Reading a nanobody interface on a cupin-domain protein, one variant at a time

The site treated here mixes two kinds of chemistry. A strand offers greasy surface and exposed backbone, while acidic side chains crowd around it and a few basic ones sit near the edge. A binder must cover the greasy part, satisfy the backbone and place its charges with care. The target is a cupin domain-containing protein from a Chloroflexota bacterium; cupins are built around a small beta-barrel.

Target sequence: MNEGPRRSSWNDLKTESLLGGTVKRRYVYGKNAMVAQIWLTKGAEVAEHVHEAEQITQVFTGALRLIFRTTGQTHDVRACEVIVIPPNVPHAAVALEDTYESDTFSPRRDDWINGTDAYLRTPKR

The binder was a nanobody, numbered here sequentially along the chain.

Starting nanobody sequence: QVQLQESGGGLVQAGGSLRVSCAASGRDSSSLSIAWFRQAPGKEREFLAAMLRNGSTVYGDSVRGRFTISRDYAKNSVDLQLDGLRPEDTAVYYCAAFRGGSISLDGDYIAYWGQGTQVTVSS

Computed backbone of the complex, before any changes:
């Protein structure tokens, strides 16, 4: 089997441009987990969605507003802060500033891998 | 391609119940996540409830406690039981399909819709 450890460099991974160029991402995944680096321009909006994967979002620079409309909560996550979004919790996001952040998912986001994440590929009209 | 067919709509008096069904067919249709929305005249489509492919359920705030989503594996359908219906629940009810473990709650981004089923609640 060729499933041993696999080292790669972030610099060699494809950066995808999403939502009209307001969001960029690259990611690496194993069997059970995924780590992504994500860049958002100020004002970028990610439409409300829900997924089976638990998400840990770690902001390195800037500020990301997470909006949990079904529970009425809003959390602003800034540099050096982290938030855990449990599985099956709907959320939307707005970049309050140009933002660099990392998302960790478990299980991995098969919709990203298979290209079935259409809501992230087309800008909101 | 996935094909969706809603059924079960109709006319009911306030306080009554209906069950709407979303039957899916086509390639890999048994592994879909299904969401229910509704649209009243002059309003945007509103998220109601979803059944993710792994069986997890999610409910919109306006219908929590009144509507129950379930999957019928024999019919390959996802059903929404509508209880305690009110005149303001009058709308066309739509289902939408997603091939992954992620669902958009914003109807502007949904690619696969059913034809809809009318639910009318009289006062």
């Amino acid at each position: 089997m060729n499933e041993g450890p696999r080292r790669s460099s972030w610099n060699d991974l494809k950066t995808e441009s999403l939502l009209g160029g307001t969001v960029k991402r690259r990611y690496v995944y194993g069997k059970n987990a995924m780590v992504a680096q994500i860049w958002l321009t100020k004002g970028a909006e990610v439409a409300e969605h829900v997924h089976e994967a638990e998400q840990i979002t770690q902001v390195f620079t800037g500020a990301l507003r997470l909006i949990f409309r079904t529970t009425g909560q809003t959390h602003d996550v800034r540099a050096c802060e982290v938030i855990v979004i449990p599985p099956n919790v709907p959320h939307a996001a707005v970049a309050l500033e140009d933002t660099y952040e990392s998302d960790t998912f478990s299980p991995r986001r098969d919709d990203w891998i298979n290209g079935t994440d259409a809501y992230l590929r087309t800008p909101k009209r | 391609q996935v094909q969706l067919q809603e059924s079960g709509g109709g006319l009911v008096q306030a306080g009554g119940s209906l069950r709407v069904s979303c039957a899916a067919s086509g390639r890999d249709s048994s592994s879909l996540s299904i969401a229910w929305f509704r649209q009243a005249p002059g309003k945007e489509r509103e998220f109601l409830a979803a059944m993710l492919r792994n069986g997890s359920t999610v409910y919109g705030d306006s219908v929590r406690g009144r509507f129950t989503i379930s999957r019928d594996y024999a019919k390959n359908s996802v059903d929404l039981q509508l209880d305690g219906l009110r005149p303001e629940d009058t709308a066309v009810y739509y289902c939408a399909a997603f091939r992954g473990g992620s669902i958009s709650l914003d109807g502007d981004y949904i690619a696969y819709w059913g034809q809809g089923t009318q639910v009318t609640v009289s006062s």

All structures and outcomes below were computed, not measured: each ranking reflects how a structure prediction model scored the variant's interface.

In the starting model, two binder loops did the work. In CDR2, Arg53 formed salt bridges with the target's Glu52 and Asp110, Ser56 hydrogen-bonded to Asn88, and Val58 lay against Val50 and Pro90. In CDR3, the backbones of Gly101, Ile103 and Leu105 paired with those of the target's Glu52, Val50 and Glu48. Leu105 also covered Val50 and Pro90, Asp106 formed a salt bridge with Lys124, and Tyr109 rested on a patch that included Tyr119 and Pro123.

The first variant carried the mutation serine 102 to glutamate, in CDR3. It ranked far worse, so the parent sequence stayed as it was. Ser102 had hydrogen-bonded through its side chain to the backbone of the target's Val50 and touched His51 and Asp111. Glu102 lost that bond and, though it also reached Tyr119, sat close to Asp111. Repulsion between two negative charges probably contributed.

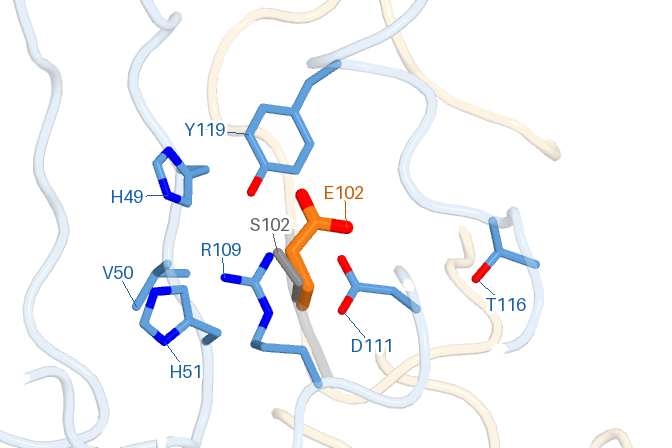
Serine 102 to glutamate, with the old side chain in gray, the new one in orange and target residues His49, Val50, His51, Arg109, Asp111, Thr116 and Tyr119 in blue. The close-ups each come from a single predicted structure, whose polar contacts are dashed; only those that persist from model to model count as bonds in the text.

Next came isoleucine 103 to proline, one residue along. By the model, this variant was far less likely to bind, and it was dropped. Ile103 had paired backbone to backbone with the target's Val50; with proline, the model gave no placement it could trust. Proline's backbone is poorer at hydrogen bonding, which may be why.

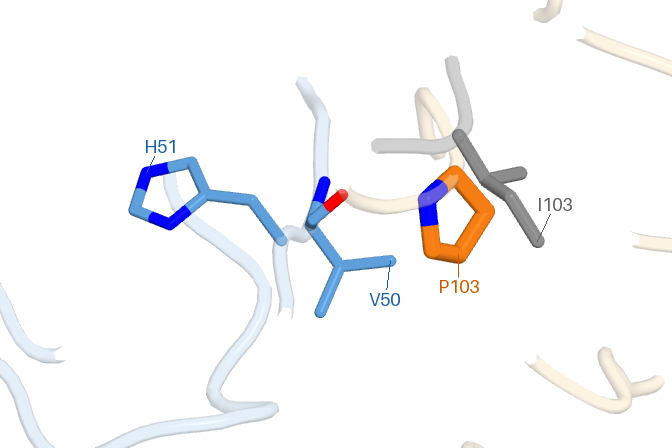
Isoleucine 103 to proline, laid onto the earlier design's pose, with target residues Val50 and His51.

The third variant tested phenylalanine 98 to glutamate, at the start of CDR3. The mutation was predicted to be beneficial and entered the parent sequence. Phe98 had made no steady contact, and Glu98 only grazed the target's Thr116 and Ala118. Elsewhere, the binder's Leu52 now lay against Val50, His51 and Asn88, while Asn54 lost a hydrogen bond to Glu52 and Ser102 lost its bond to the Val50 backbone. These mixed changes do not clearly explain the gain.

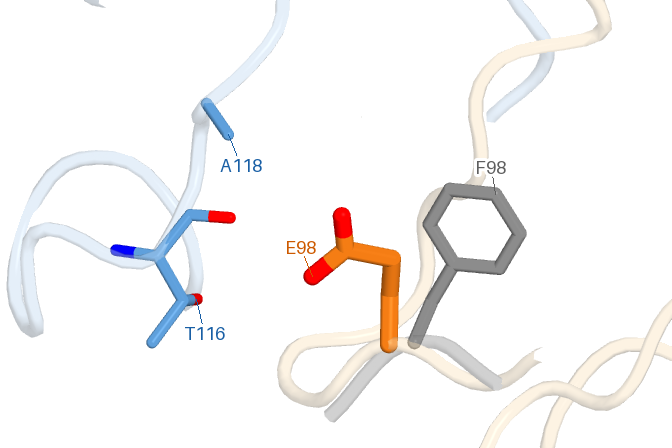
Phenylalanine 98 to glutamate, with target residues Thr116 and Ala118.

Three mutations were then combined: leucine 52 to lysine, aspartate 106 to threonine and tyrosine 109 to histidine. Predicted affinity was far lower, and the parent sequence was kept. The model no longer placed these residues reliably. At stake were Leu52's greasy contacts, Asp106's salt bridge with Lys124 and Tyr109's broad contact with the patch from Ala47 to Lys124. Threonine carries no charge to pair with Lys124, but the three effects cannot be separated.

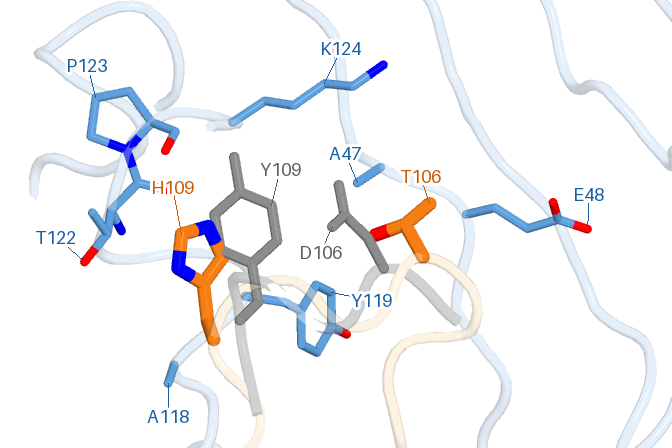
Tyrosine 109 to histidine and aspartate 106 to threonine, with target residues Ala47, Glu48, Ala118, Tyr119, Thr122, Pro123 and Lys124.

Arginine 53 to tyrosine, in CDR2, was tried alone. The variant ranked worse and was set aside. Arg53 had bridged the target's Glu52 and Asp110, whereas Tyr53 found no steady partner. Asn54 moved against Glu52, but Arg99's backbone bond to Thr116 disappeared, as did Tyr109's contact with Thr122. The likeliest reason is that a neutral ring cannot replace a positive charge between two acids.

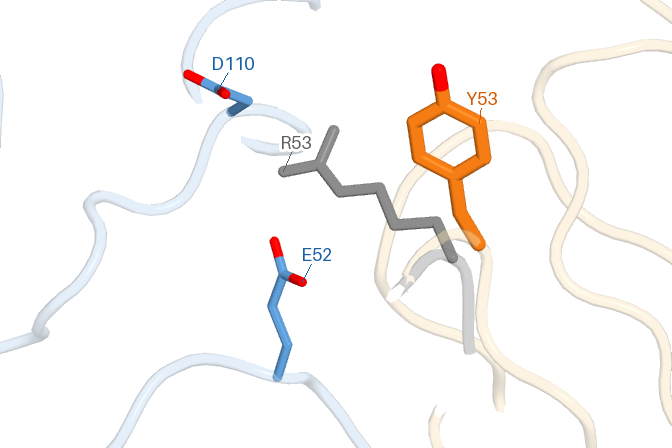
Arginine 53 to tyrosine, with target residues Glu52 and Asp110.

Another triple variant joined leucine 52 to threonine, arginine 99 to threonine and leucine 105 to tyrosine. It was predicted to be strongly deleterious, leaving the parent sequence unchanged. Leu52 and Leu105 had both covered Val50, and Arg99 had touched Thr116 and bonded to it through its backbone. None of the three replacements was placed with confidence. Losing greasy cover at position 52 may have hurt, but the blame cannot be divided.

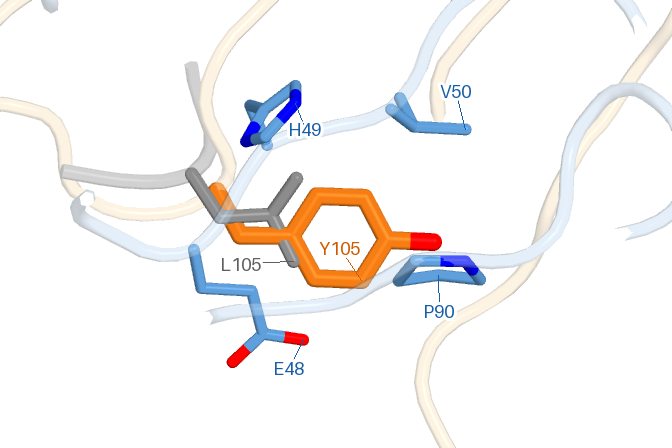
Leucine 105 to tyrosine, with target residues Glu48, His49, Val50 and Pro90.

Alanine 111 to threonine, at the far end of CDR3, followed. This variant ranked better and became the new parent sequence. Ala111 had touched nothing steadily; Thr111 made only marginal contact with the target's Ala118, and Leu52 gave up its contact with Asn88. The contacts do not account for the improvement.

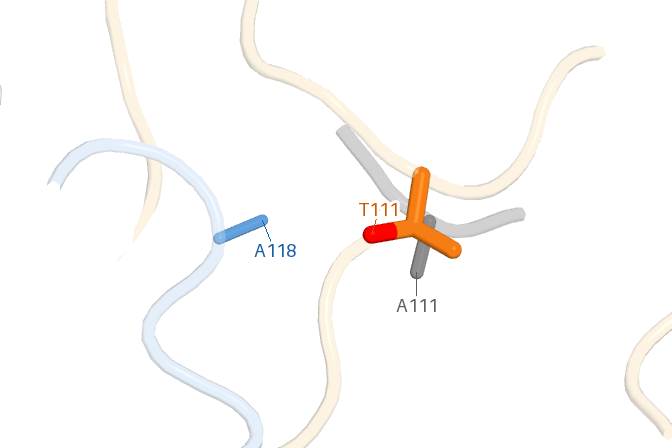
Alanine 111 to threonine, with target residue Ala118.

Serine 56 to alanine, arginine 99 to leucine and isoleucine 110 to leucine were tested together. The model judged the variant less likely to bind, and it was not carried forward. Ala56 still touched the target's Asn88 but could not keep Ser56's side-chain hydrogen bond. Leu99 lost the backbone bond to Thr116, and position 110 made no steady contact either way. New contacts from Leu52, Ser102 and Ser104 did not make up the difference. The lost polar bonds may explain the drop, though not which mutation mattered most.

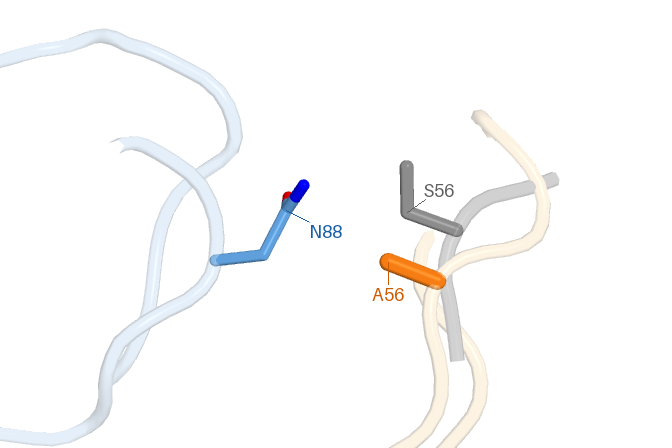
Serine 56 to alanine, with target residue Asn88.

Leucine 52 to serine gave a test of that position by itself. Predicted affinity fell sharply, and leucine stayed. Leu52 had lain against the target's Val50 and His51; Ser52 only brushed Asn88, and neighboring Val58 also came away from Val50. Serine is probably too small and too polar to cover this greasy surface.

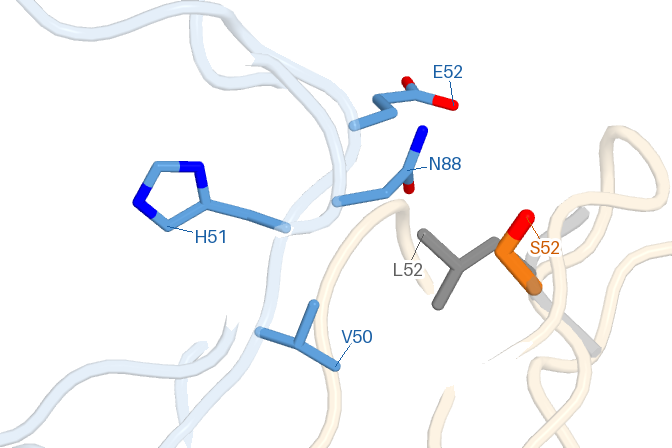
Leucine 52 to serine, with target residues Val50, His51, Glu52 and Asn88.

The next combination was leucine 52 to phenylalanine, glycine 101 to tyrosine and tyrosine 109 to phenylalanine. It ranked far worse and was discarded. Leu52's greasy contacts, Gly101's backbone pairing with Glu52 and Tyr109's contacts with Ala47, Tyr119 and Pro123 all gave way to uncertain placements. Added bulk at 52 and 101 is one possible cause, but this variant cannot show which change did the harm.

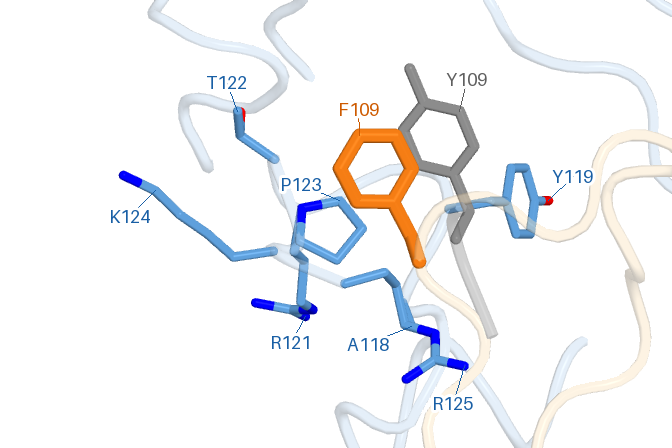
Tyrosine 109 to phenylalanine, laid onto the earlier design's pose, with target residues Ala118, Tyr119, Arg121, Thr122, Pro123, Lys124 and Arg125.

Leucine 105 to proline was examined alone. The mutation was predicted to be highly deleterious, and the parent sequence held. Pro105 still touched the target's Glu48 and His49 but lost the backbone pairing with Glu48 and the contacts with Val50 and Pro90. Val58 also left Val50, while Tyr109 gained Ala118. As at position 103, proline's weaker backbone hydrogen bonding is a reasonable explanation.

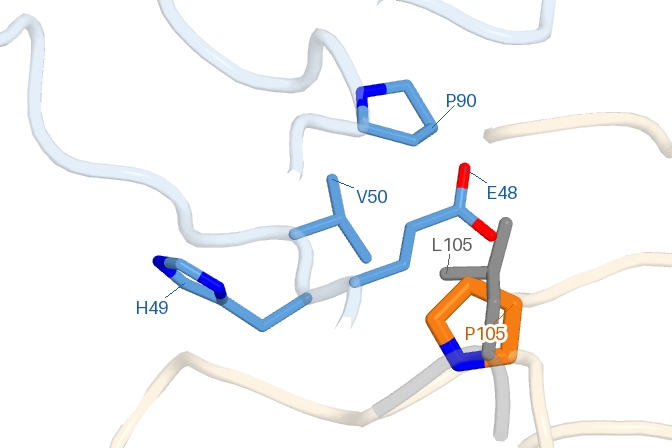
Leucine 105 to proline, with target residues Glu48, His49, Val50 and Pro90.

Serine 102 to tyrosine, glycine 107 to glutamate and tyrosine 109 to leucine were then introduced together. The variant was more likely to bind, by the model, and all three mutations joined the parent sequence. Ser102 had touched His51 and hydrogen-bonded to Asp111. Tyr102 spread over His51, Asp111, Thr116, Asp117 and Tyr119, and its side chain bonded to the backbones of Thr116 and Ala118. Leu109 exchanged Ala47 and Pro123 for Lys124 while keeping Tyr119, and Glu107 touched nothing steadily. Tyrosine's large, neutral ring with a polar end plausibly suits position 102, though the gain belongs to the set.

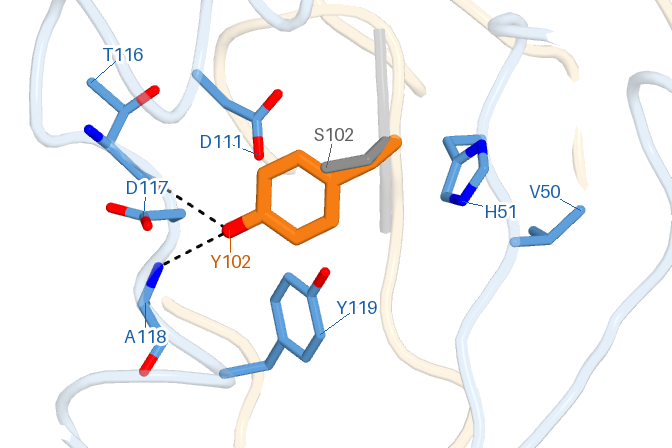
Serine 102 to tyrosine, with target residues Val50, His51, Asp111, Thr116, Asp117, Ala118 and Tyr119.

Against this new parent came serine 56 to glutamine, serine 104 to alanine and threonine 111 to glutamate. The variant ranked far worse and was rejected. Gln56 touched Asn88 without Ser56's hydrogen bond, Ala104 lost the side-chain bond to the backbone of the target's Glu48, and Glu111 made no steady contact. Val58 also lost Val50. Missing hydrogen bonds may be part of the reason, but the mutations were not separated.

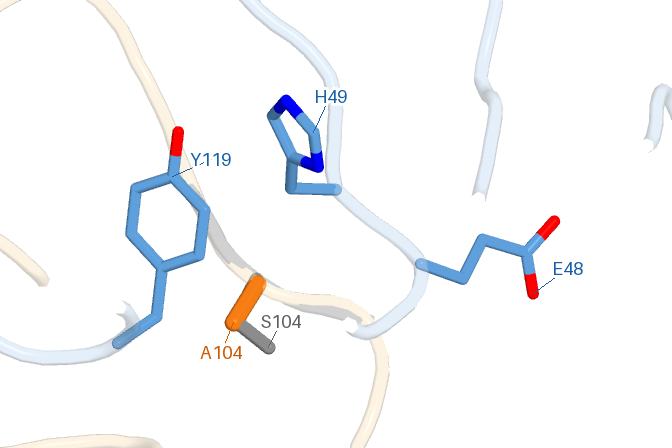
Serine 104 to alanine, with target residues Glu48, His49 and Tyr119.

Glycine 101 to tyrosine was next tested on its own. Predicted affinity was much lower, so glycine remained. Tyr101 kept the backbone pairing with the target's Glu52 and lay against it, and Asn54 gained a bond there. Yet Arg53 lost its salt bridges with both Glu52 and Asp110, and Arg99 lost its backbone bond to Thr116. The larger side chain probably disturbed the charge pairing around Glu52.

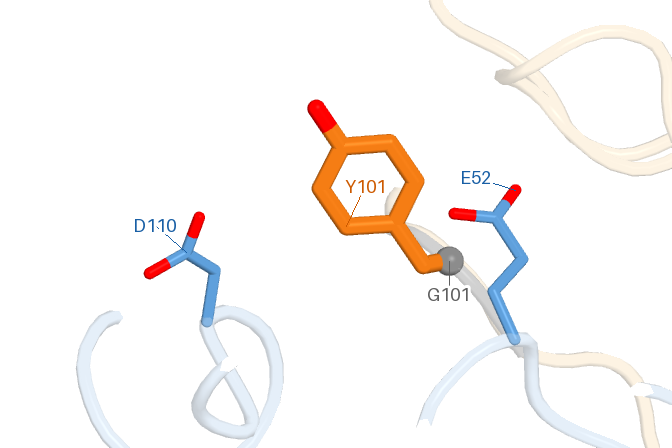
Glycine 101 to tyrosine, with target residues Glu52 and Asp110.

A smaller, polar replacement, glycine 101 to asparagine, was also tried. It too ranked far worse, and the parent sequence stood. Asn101 kept the backbone pairing and added its own hydrogen bond to Glu52, as did Asn54, but Arg53 lost its salt bridge with that residue. Neutral hydrogen bonds seem a poor exchange for a charge pair here.

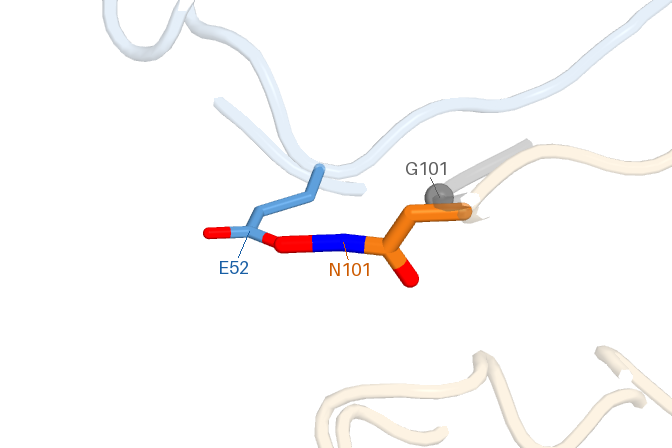
Glycine 101 to asparagine, with target residue Glu52.

Valine 58 to alanine, arginine 99 to tyrosine and tyrosine 102 to glutamate were combined in one variant. It was predicted to be strongly deleterious and was not adopted. Ala58 kept Pro90 but lost Val50 and Asn88; Tyr99 lost the backbone bond to Thr116; Glu102 kept only His51 and Tyr119 among Tyr102's contacts and again sat near Asp111. Like charges may have contributed, as with the earlier glutamate at 102, alongside the other losses.

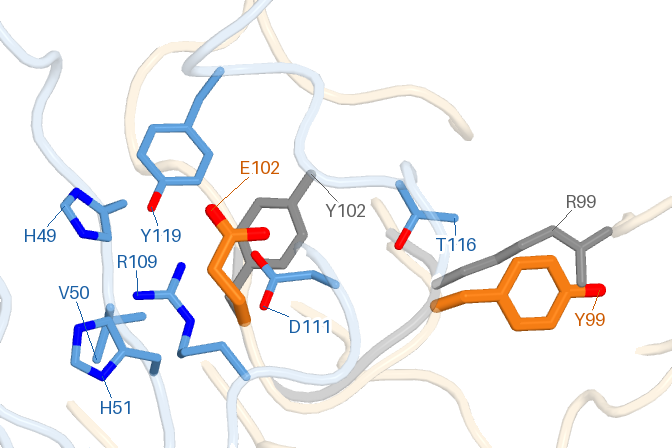
Tyrosine 102 to glutamate and arginine 99 to tyrosine, with target residues His49, Val50, His51, Arg109, Asp111, Thr116 and Tyr119.

The best design overall was therefore the parent sequence carrying Glu98, Tyr102, Glu107, Leu109 and Thr111. It ranked far better than the starting nanobody, with a confidently predicted interface.

Final nanobody sequence: QVQLQESGGGLVQAGGSLRVSCAASGRDSSSLSIAWFRQAPGKEREFLAAMLRNGSTVYGDSVRGRFTISRDYAKNSVDLQLDGLRPEDTAVYYCAAERGGYISLDEDLITYWGQGTQVTVSS

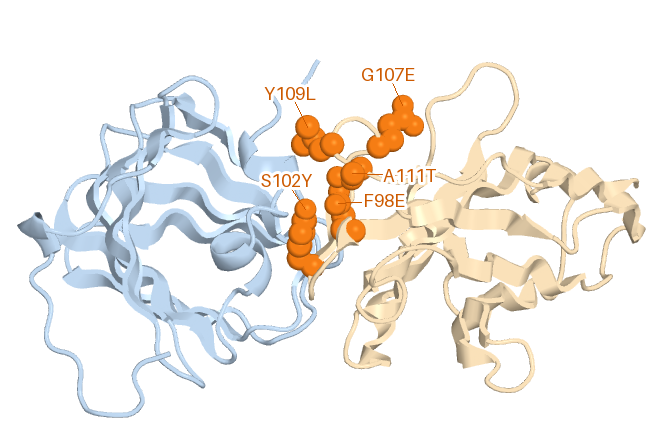
The whole final complex, with the target in pale blue, the binder in pale orange and the side chains that differ from the start as orange spheres.

What does this target want from a binder? The predictions favor a greasy leucine at 52, where serine alone was costly, and an arginine at 53 to answer the target's Glu52 and Asp110. They favor glycine at 101, since both larger side chains tested alone there upset that charge pairing. Isoleucine 103 and leucine 105 sit where the backbone pairs with the target strand, and proline should be avoided at both. At 102, a large neutral tyrosine looks promising, though it arrived with two other mutations; glutamate beside the target's Asp111 looks unwise. Ser56, Val58, Arg99, Ser104 and Asp106 are worth keeping for their contacts, but they were changed only in combinations, so their separate worth is unsettled. Position 109 accepted leucine within a successful set. Positions 98 and 111 show that a mutation can improve the prediction with hardly any contact to explain it, so a contact list is a guide and not a full account.